Researcher: The target is a HicB family protein from Eubacteriales, possibly just one domain of it: MKKGAYPIILEKTDDGYYVKIPDFGIGTQGETIVDAMEMARDAIGLMGIDLEDDGKQIPEPGSVKVEVEKNNILTLVDIDFLEYRRRVDNKAVKKNCTIPYWMSVEADKKGVNYSRLLQEAIASVLGINKEKC

The starting design is a 94-residue minibinder: SKELRSEIVSVMAKIKKISEKGGFSAEELKEIISDISDFKSRRGVDVVVYETRKKGRPPRYILRFSLDDEVFLLRLSKKGAEELKSALEEVESQ

Backbone model:
């Protein structure tokens, strides 16, 4: 499974929110509702790719019956496990390339970061939105 | 219990903030270890720091609290995880 929308339960605490993620049998915390949702998405992504790498199936959304206590919040967090895996599997590799000599000289004078420029150009070609640079 | 759960969340939030600033001071580690030791003295509580290392991908560092059947996860920085893990191991070996 590459995408899912998983139910999570938020319980208000003195310092923020306790988060339950029933399908994975885990919890986490967040300072705000948004932070709690982000922390839950990260925990789900982490657990999902680890299960997949161990040859196990990722739990389907709603695989565990959920009862929400009064005053708790039930919401959904979406996750794209392929996208999550790409983001966390960001191992740098060397790629040999050449550029015109005059270009190398001028780039070096300006302190150009070749690796950063290459990554930005490749991201553009692939249609991937990089976070603010 | 609900009270113990709230206490775990509070300690996790503290650890999260300190880990994000790039590491623990000696005083912060002492306080955190004291809090964790209090939890481990209670029935059904366990605390582990571990890393996920698979297929050559960069490792990630996880703080895991276990309370009976409930598991709480928090991702840590590398430095924070190494410092906390070392401190926890030292206490357990005594």
């Amino acid at each position: 499974m590459k995408k899912g929308a998983y139910p999570i339960i938020l319980e208000k605490t003195d310092d923020g929110y306790y988060v339950k993620i029933p399908d994975f049998g885990i919890g986490t915390q967040g300072e705000t509702i948004v932070d709690a949702m982000e922390m839950a998405r990260d925990a789900i992504g982490l657990m999902g790719i680890d299960l997949e790498d161990d040859g196990k199936q990722i739990p389907e959304p709603g695989s565990v019956k959920v009862e929400v206590e009064k005053n708790n919040i039930l919401t959904l967090v979406d996750i794209d496990f392929l996208e999550y895996r790409r983001r966390v599997d960001n191992k740098a590799v060397k790629k040999n390339c050449t550029i015109p000599y005059w270009m190398s000289v001028e780039a070096d004078k300006k302190g150009v970061n070749y690796s950063r420029l290459l990554q930005e150009a490749i991201a553009s070609v692939l249609g991937i939105n990089k976070e603010k640079c | 219990s609900k009270e113990l759960r709230s206490e775990i969340v509070s300690v996790m939030a503290k650890i999260k903030k300190i880990s994000e600033k790039g590491g623990f001071s000696a005083e912060e580690l002492k306080e955190i270890i004291s809090d964790i030791s209090d939890f481990k003295s209670r029935r059904g509580v366990d605390v582990v720091v571990y890393e996920t290392r698979k297929k050559g991908r960069p490792p990630r560092y996880i703080l895991r609290f276990s309370l009976d059947d409930e598991v709480f996860l928090l991702r840590l920085s590398k430095k924070g995880a190494e410092e906390l893990k070392s401190a926890l191991e030292e206490v357990e070996s005594q």

Where do they meet?

Modeller: Every structure and binding effect here is inferred by computation, not observed. The binder's third strand pairs with the target's backbone at Gly27, while its first helix lies across target Tyr18 and Gln29. Binder side chains also reach a helical face of the target, where nonpolar Met39, Leu46 and Met47 sit among several aspartates.

Researcher: What does E70I do? Binder Glu70, in the third strand, hydrogen-bonds to target Tyr18.

Modeller: Predicted affinity is about the same, so the starting design remains the parent sequence. Isoleucine only grazes target Tyr18, Gly25, Ile26 and Gly27, which suggests the hydrogen bond is dispensable.

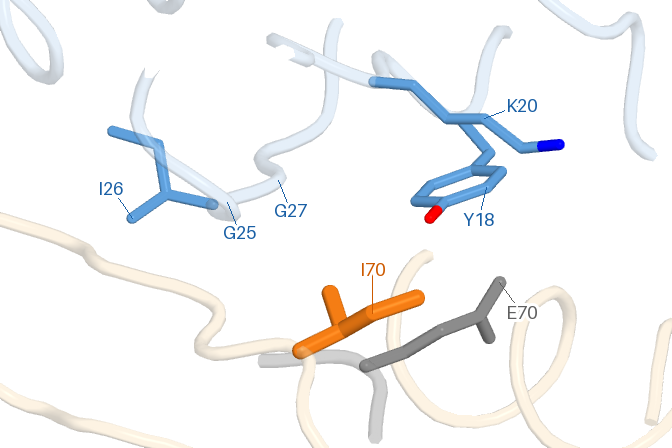
E70I near target Tyr18, Gly25, Ile26 and Gly27, with the old side chain gray, the new one orange and target residues blue. Dashes in these pictures mark polar contacts in a single prediction; only those that persist from model to model count as bonds in the text.

Researcher: And P58L? Binder Pro58 sits in a loop, just brushing target Val88 and Asp89.

Modeller: This variant ranks higher and becomes the parent sequence. Leu58 rests against target Asp89 and Lys91, and its backbone hydrogen-bonds to Asp89. Neighbouring binder Arg57 gains a salt bridge to Asp89 and contact with target Arg85. Removing proline frees a backbone NH and relaxes the loop, which probably helps it settle.

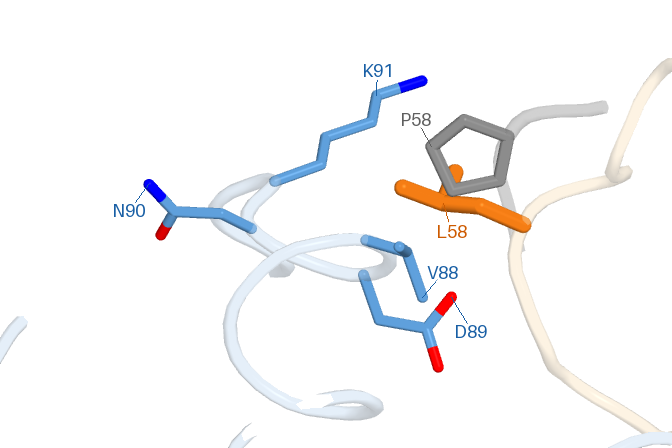
P58L beside target Val88, Asp89 and Lys91.

Researcher: That Arg57 now forms salt bridges with target Asp53 and Asp89, but also lies against the like-charged Arg85. What about R57E?

Modeller: Computed binding goes down, and the mutation is dropped. The variant has no reliably predicted binding arrangement, so its contacts are unknown. Plausibly, repulsion from two aspartates outweighs any attraction to Arg85.

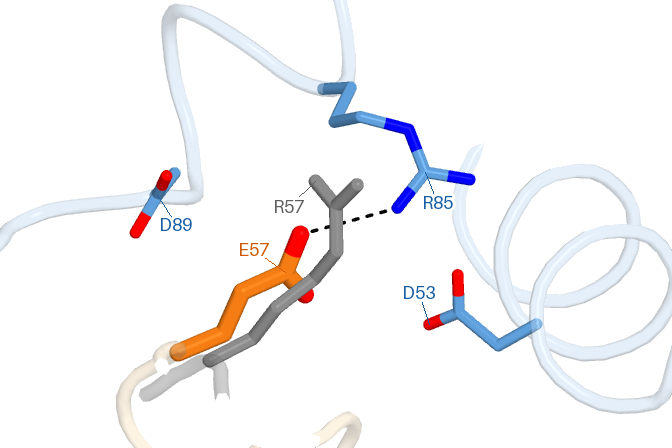
R57E with target Asp53, Arg85 and Asp89.

Researcher: How does R57K fare, with a positive charge facing those same aspartates?

Modeller: It also ranks lower, again with uncertain placement, so Arg57 stays. Charge alone seems insufficient. Arginine's broad, flat guanidinium group may span these partners in a way lysine's amine cannot.

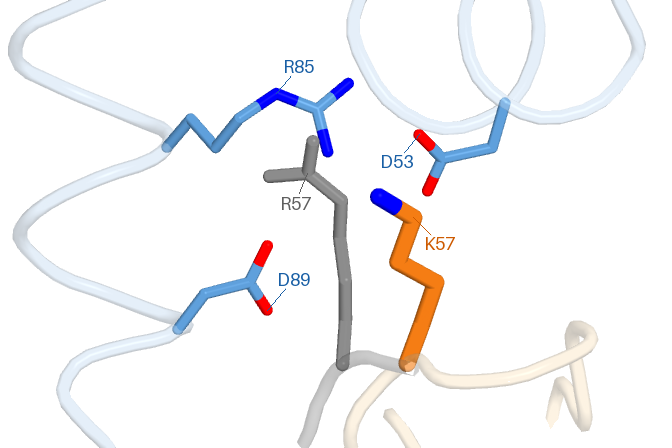
R57K with target Asp53, Arg85 and Asp89.

Researcher: In the third strand, binder Leu73 touches target Ile26 and Met47, and its backbone hydrogen-bonds to Gly27 and Thr28. What does L73I give?

Modeller: Predicted affinity is higher, and the mutation joins the parent sequence. Ile73 keeps all those contacts and adds target Ala43. Its shape probably fills this nonpolar patch better, and beta-branched residues generally suit strands.

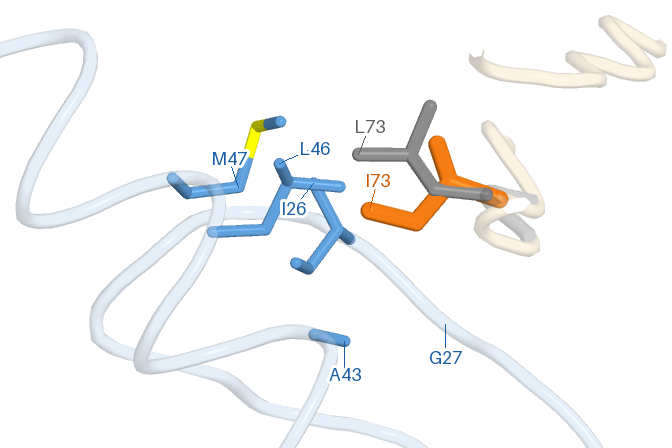
L73I among target Ile26, Ala43, Leu46 and Met47.

Researcher: Binder Lys54, in the loop, leans on target Asp53 and Asp54 and forms a salt bridge with Asp54. What happens with K54E?

Modeller: It is expected to be a much weaker binder and is discarded. Glu54 makes no lasting contact with the target. Binder Arg57 also loses its packing against target Arg85, and Leu58 its hydrogen bond to target Asp89. Repulsion from the aspartates likely unsettles the wider loop.

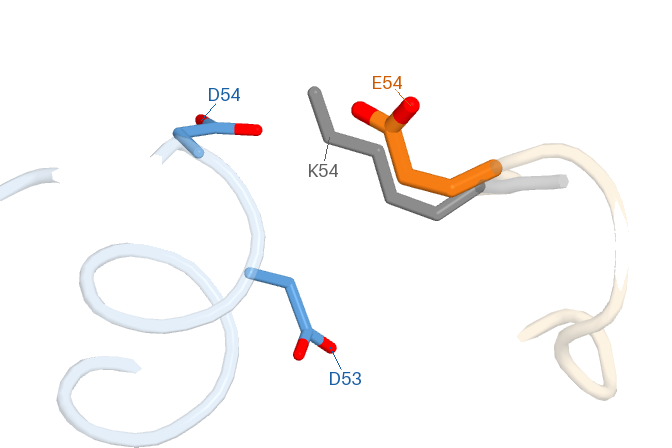
K54E opposite target Asp53 and Asp54.

Researcher: What about L74M? Binder Leu74, in the third strand, hardly reaches target Met39.

Modeller: Computed binding goes up, so Met74 is carried forward. It makes firm contact with Met39, probably because a longer, flexible nonpolar side chain can close the gap.

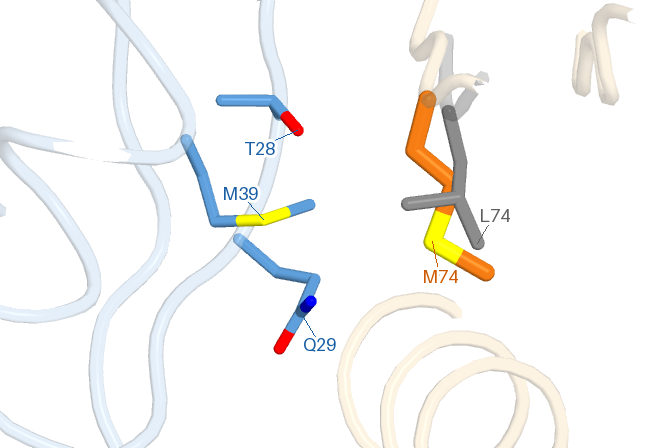
L74M near target Thr28, Gln29 and Met39.

Researcher: In the first helix, binder Arg5 forms a salt bridge with target Glu11 and lies on Tyr18, close to the positive Lys20. And R5S?

Modeller: That is expected to reduce affinity, so Arg5 is retained. Serine still touches Tyr18 but loses the salt bridge, which apparently matters more than any relief from Lys20's charge.

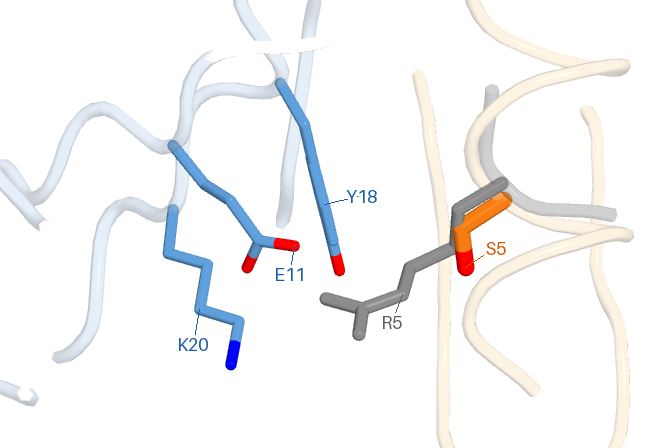
R5S with target Glu11, Tyr18 and Lys20.

Researcher: Further along that helix, binder Lys17 pairs with target Glu31. What does K17R do?

Modeller: The variant ranks about level, and the parent sequence stands. Arginine keeps the salt bridge and adds packing against Glu31, so either positive residue seems adequate.

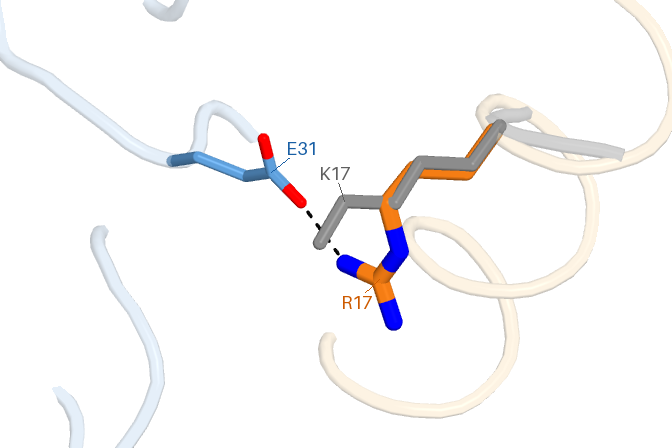
K17R facing target Glu31.

Researcher: In the current parent sequence, binder Arg57 lies against target Arg85 and Asp89, with a salt bridge to the latter. How about R57L?

Modeller: Predicted affinity is lower, and leucine is set aside. It touches Asp89 without a salt bridge, while binder Leu58 loses both its hydrogen bond and its packing there. Together with the glutamate and lysine results, this suggests the loop needs arginine's shape as well as its charge.

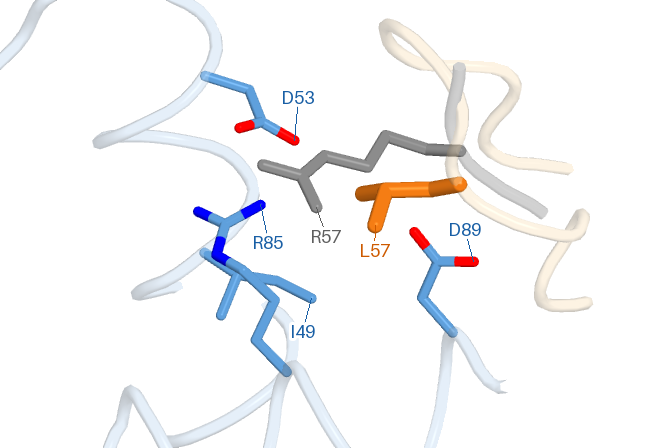
R57L among target Ile49, Asp53, Arg85 and Asp89.

Researcher: Binder Arg75, in the third strand, forms a salt bridge with target Asp42, contacts Leu46 and hydrogen-bonds to Tyr84. What is the effect of R75N?

Modeller: Computed binding goes down sharply, so Arg75 stays. The prediction cannot place this variant with confidence. Asparagine is short and neutral, and presumably cannot serve all three partners.

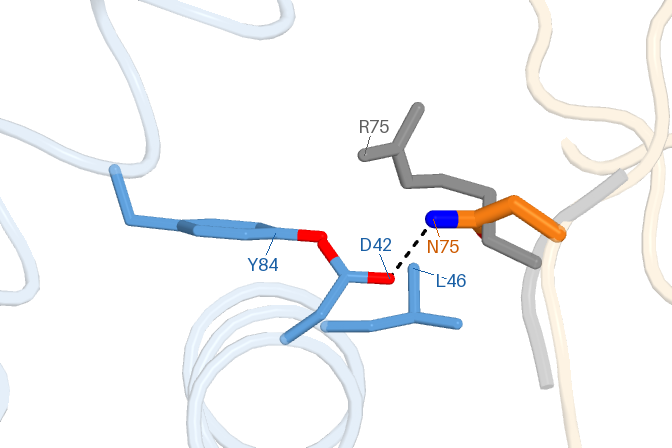
R75N with target Asp42, Leu46 and Tyr84.

Researcher: And I73Y? Binder Ile73 nestles against target Ile26, Ala43 and Met47, with backbone bonds to Gly27 and Thr28.

Modeller: It ranks far lower and is not kept. The backbone bonds and Ile26 contact survive, but Ala43 and Met47 are lost. Binder Arg60 also leaves target Val88, although binder Ser10 gains packing against target Asp15. Tyrosine's bulky, polar-tipped ring probably cannot fit where leucine and isoleucine do.

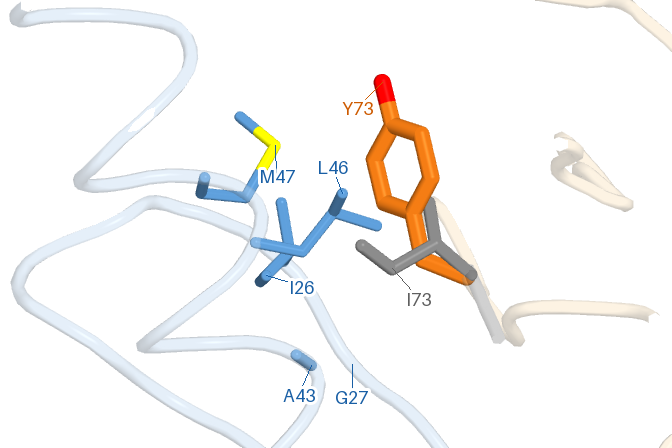
I73Y among target Ile26, Ala43, Leu46 and Met47.

Researcher: Next door, binder Phe72 rests on target Tyr18. What does F72M do?

Modeller: The variant is expected to be a stronger binder and becomes the parent sequence. Met72 keeps Tyr18 and adds target Gly27 and Thr28, while binder Ser6 gains a hydrogen bond to the backbone of target Asp14. A flexible chain may follow this surface more closely than a rigid ring.

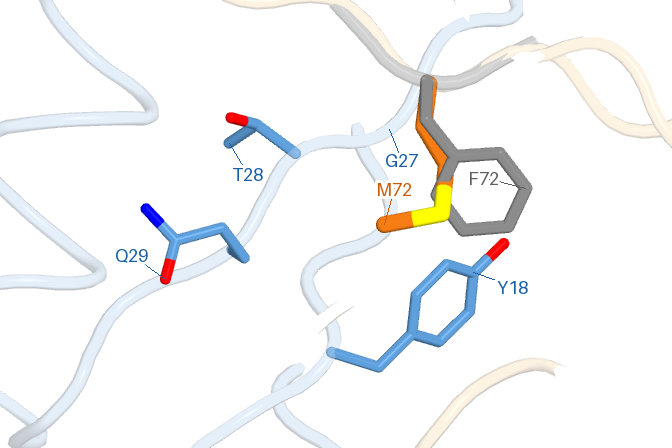
F72M against target Tyr18, Gly27 and Thr28.

Researcher: What does K17R do in this background, where binder Lys17 still pairs with target Glu31?

Modeller: Predicted affinity is again essentially unchanged, so lysine stays. Arginine preserves the salt bridge. Binder Glu70 loses its hydrogen bond to target Tyr18, consistent with that bond counting for little.

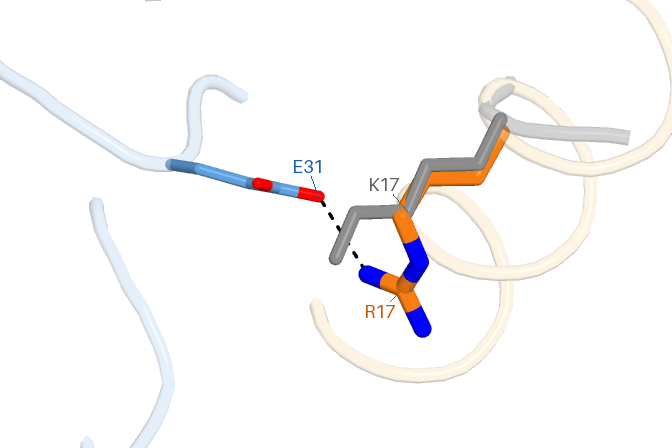
K17R beside target Glu31.

Researcher: Binder Glu3, in the first helix, has no persistent contact with the target. What about E3R?

Modeller: Computed binding holds steady, and the mutation is not adopted. Arg3 finds no regular partner either, which likely explains why reversing the charge matters so little.

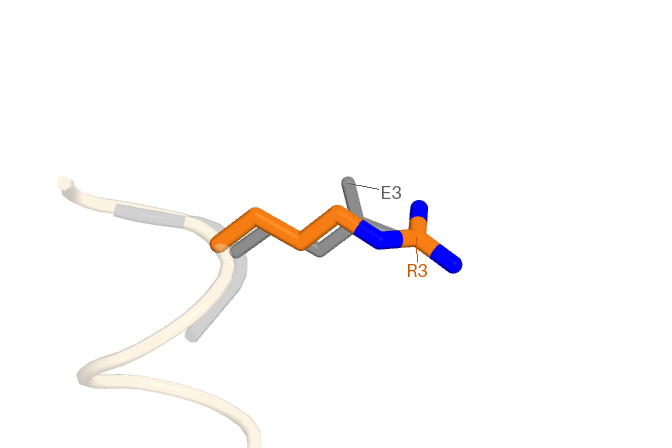
E3R, with no target residue close enough to be drawn.

Researcher: In the second strand, binder Arg60 touches target Leu46, Ile49 and Val88 and forms salt bridges with Asp50 and Asp53. How does R60Q compare?

Modeller: It ranks about the same, so Arg60 remains. Glutamine loses Ile49 and both salt bridges, keeps Leu46 and Val88, and hydrogen-bonds to Val88's backbone. The hydrogen bonds from binder Ser6 to target Asp14 and binder Arg75 to target Tyr84 also disappear. The contacts don't readily explain why so many losses are tolerated.

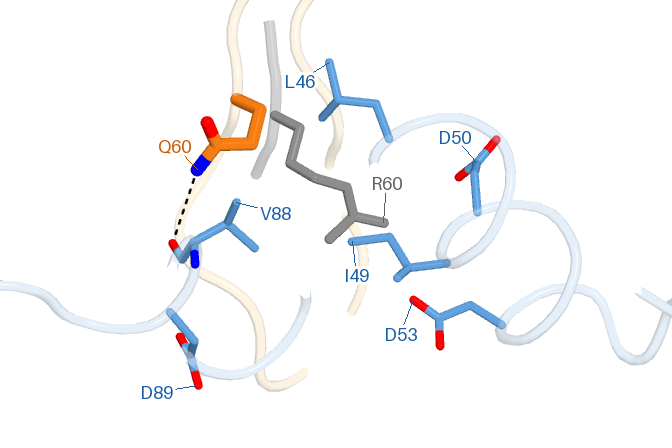
R60Q among target Leu46, Ile49, Asp50, Asp53 and Val88.

Researcher: Which design is best overall?

Modeller: The one carrying P58L, L73I, L74M and F72M. It ranks far higher than the start, and its interface is predicted with confidence: SKELRSEIVSVMAKIKKISEKGGFSAEELKEIISDISDFKSRRGVDVVVYETRKKGRLPRYILRFSLDDEVMIMRLSKKGAEELKSALEEVESQ

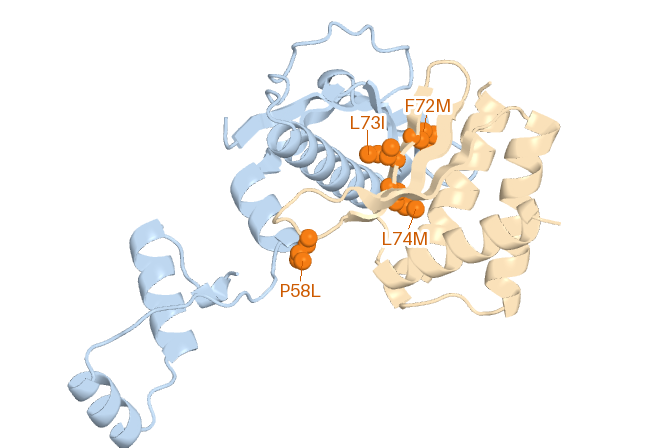
The final complex, with the target pale blue, the binder pale orange and side chains that differ from the start as orange spheres.

Researcher: So what does this target want from a binder?

Modeller: The predictions favor a strand paired with target Gly27 and lined with well-fitting nonpolar side chains: methionine at binder position 72 against Tyr18, isoleucine at 73 against Ile26, Ala43 and Met47, and methionine at 74 reaching Met39. In the loop, they prefer leucine to proline at 58, beside target Asp89 and Lys91.

Around that core, they favor positive residues facing the target's acids: binder Arg5 at Glu11, Lys54 at Asp54, Arg57 near Asp53 and Asp89, and Arg75 at Asp42. Binder positions 3, 17, 60 and 70 tolerate the substitutions tried. The choices predicted to be worth avoiding are glutamate at 54, glutamate, lysine or leucine at 57, short neutral residues at 5 or 75, and a bulky ring at 73.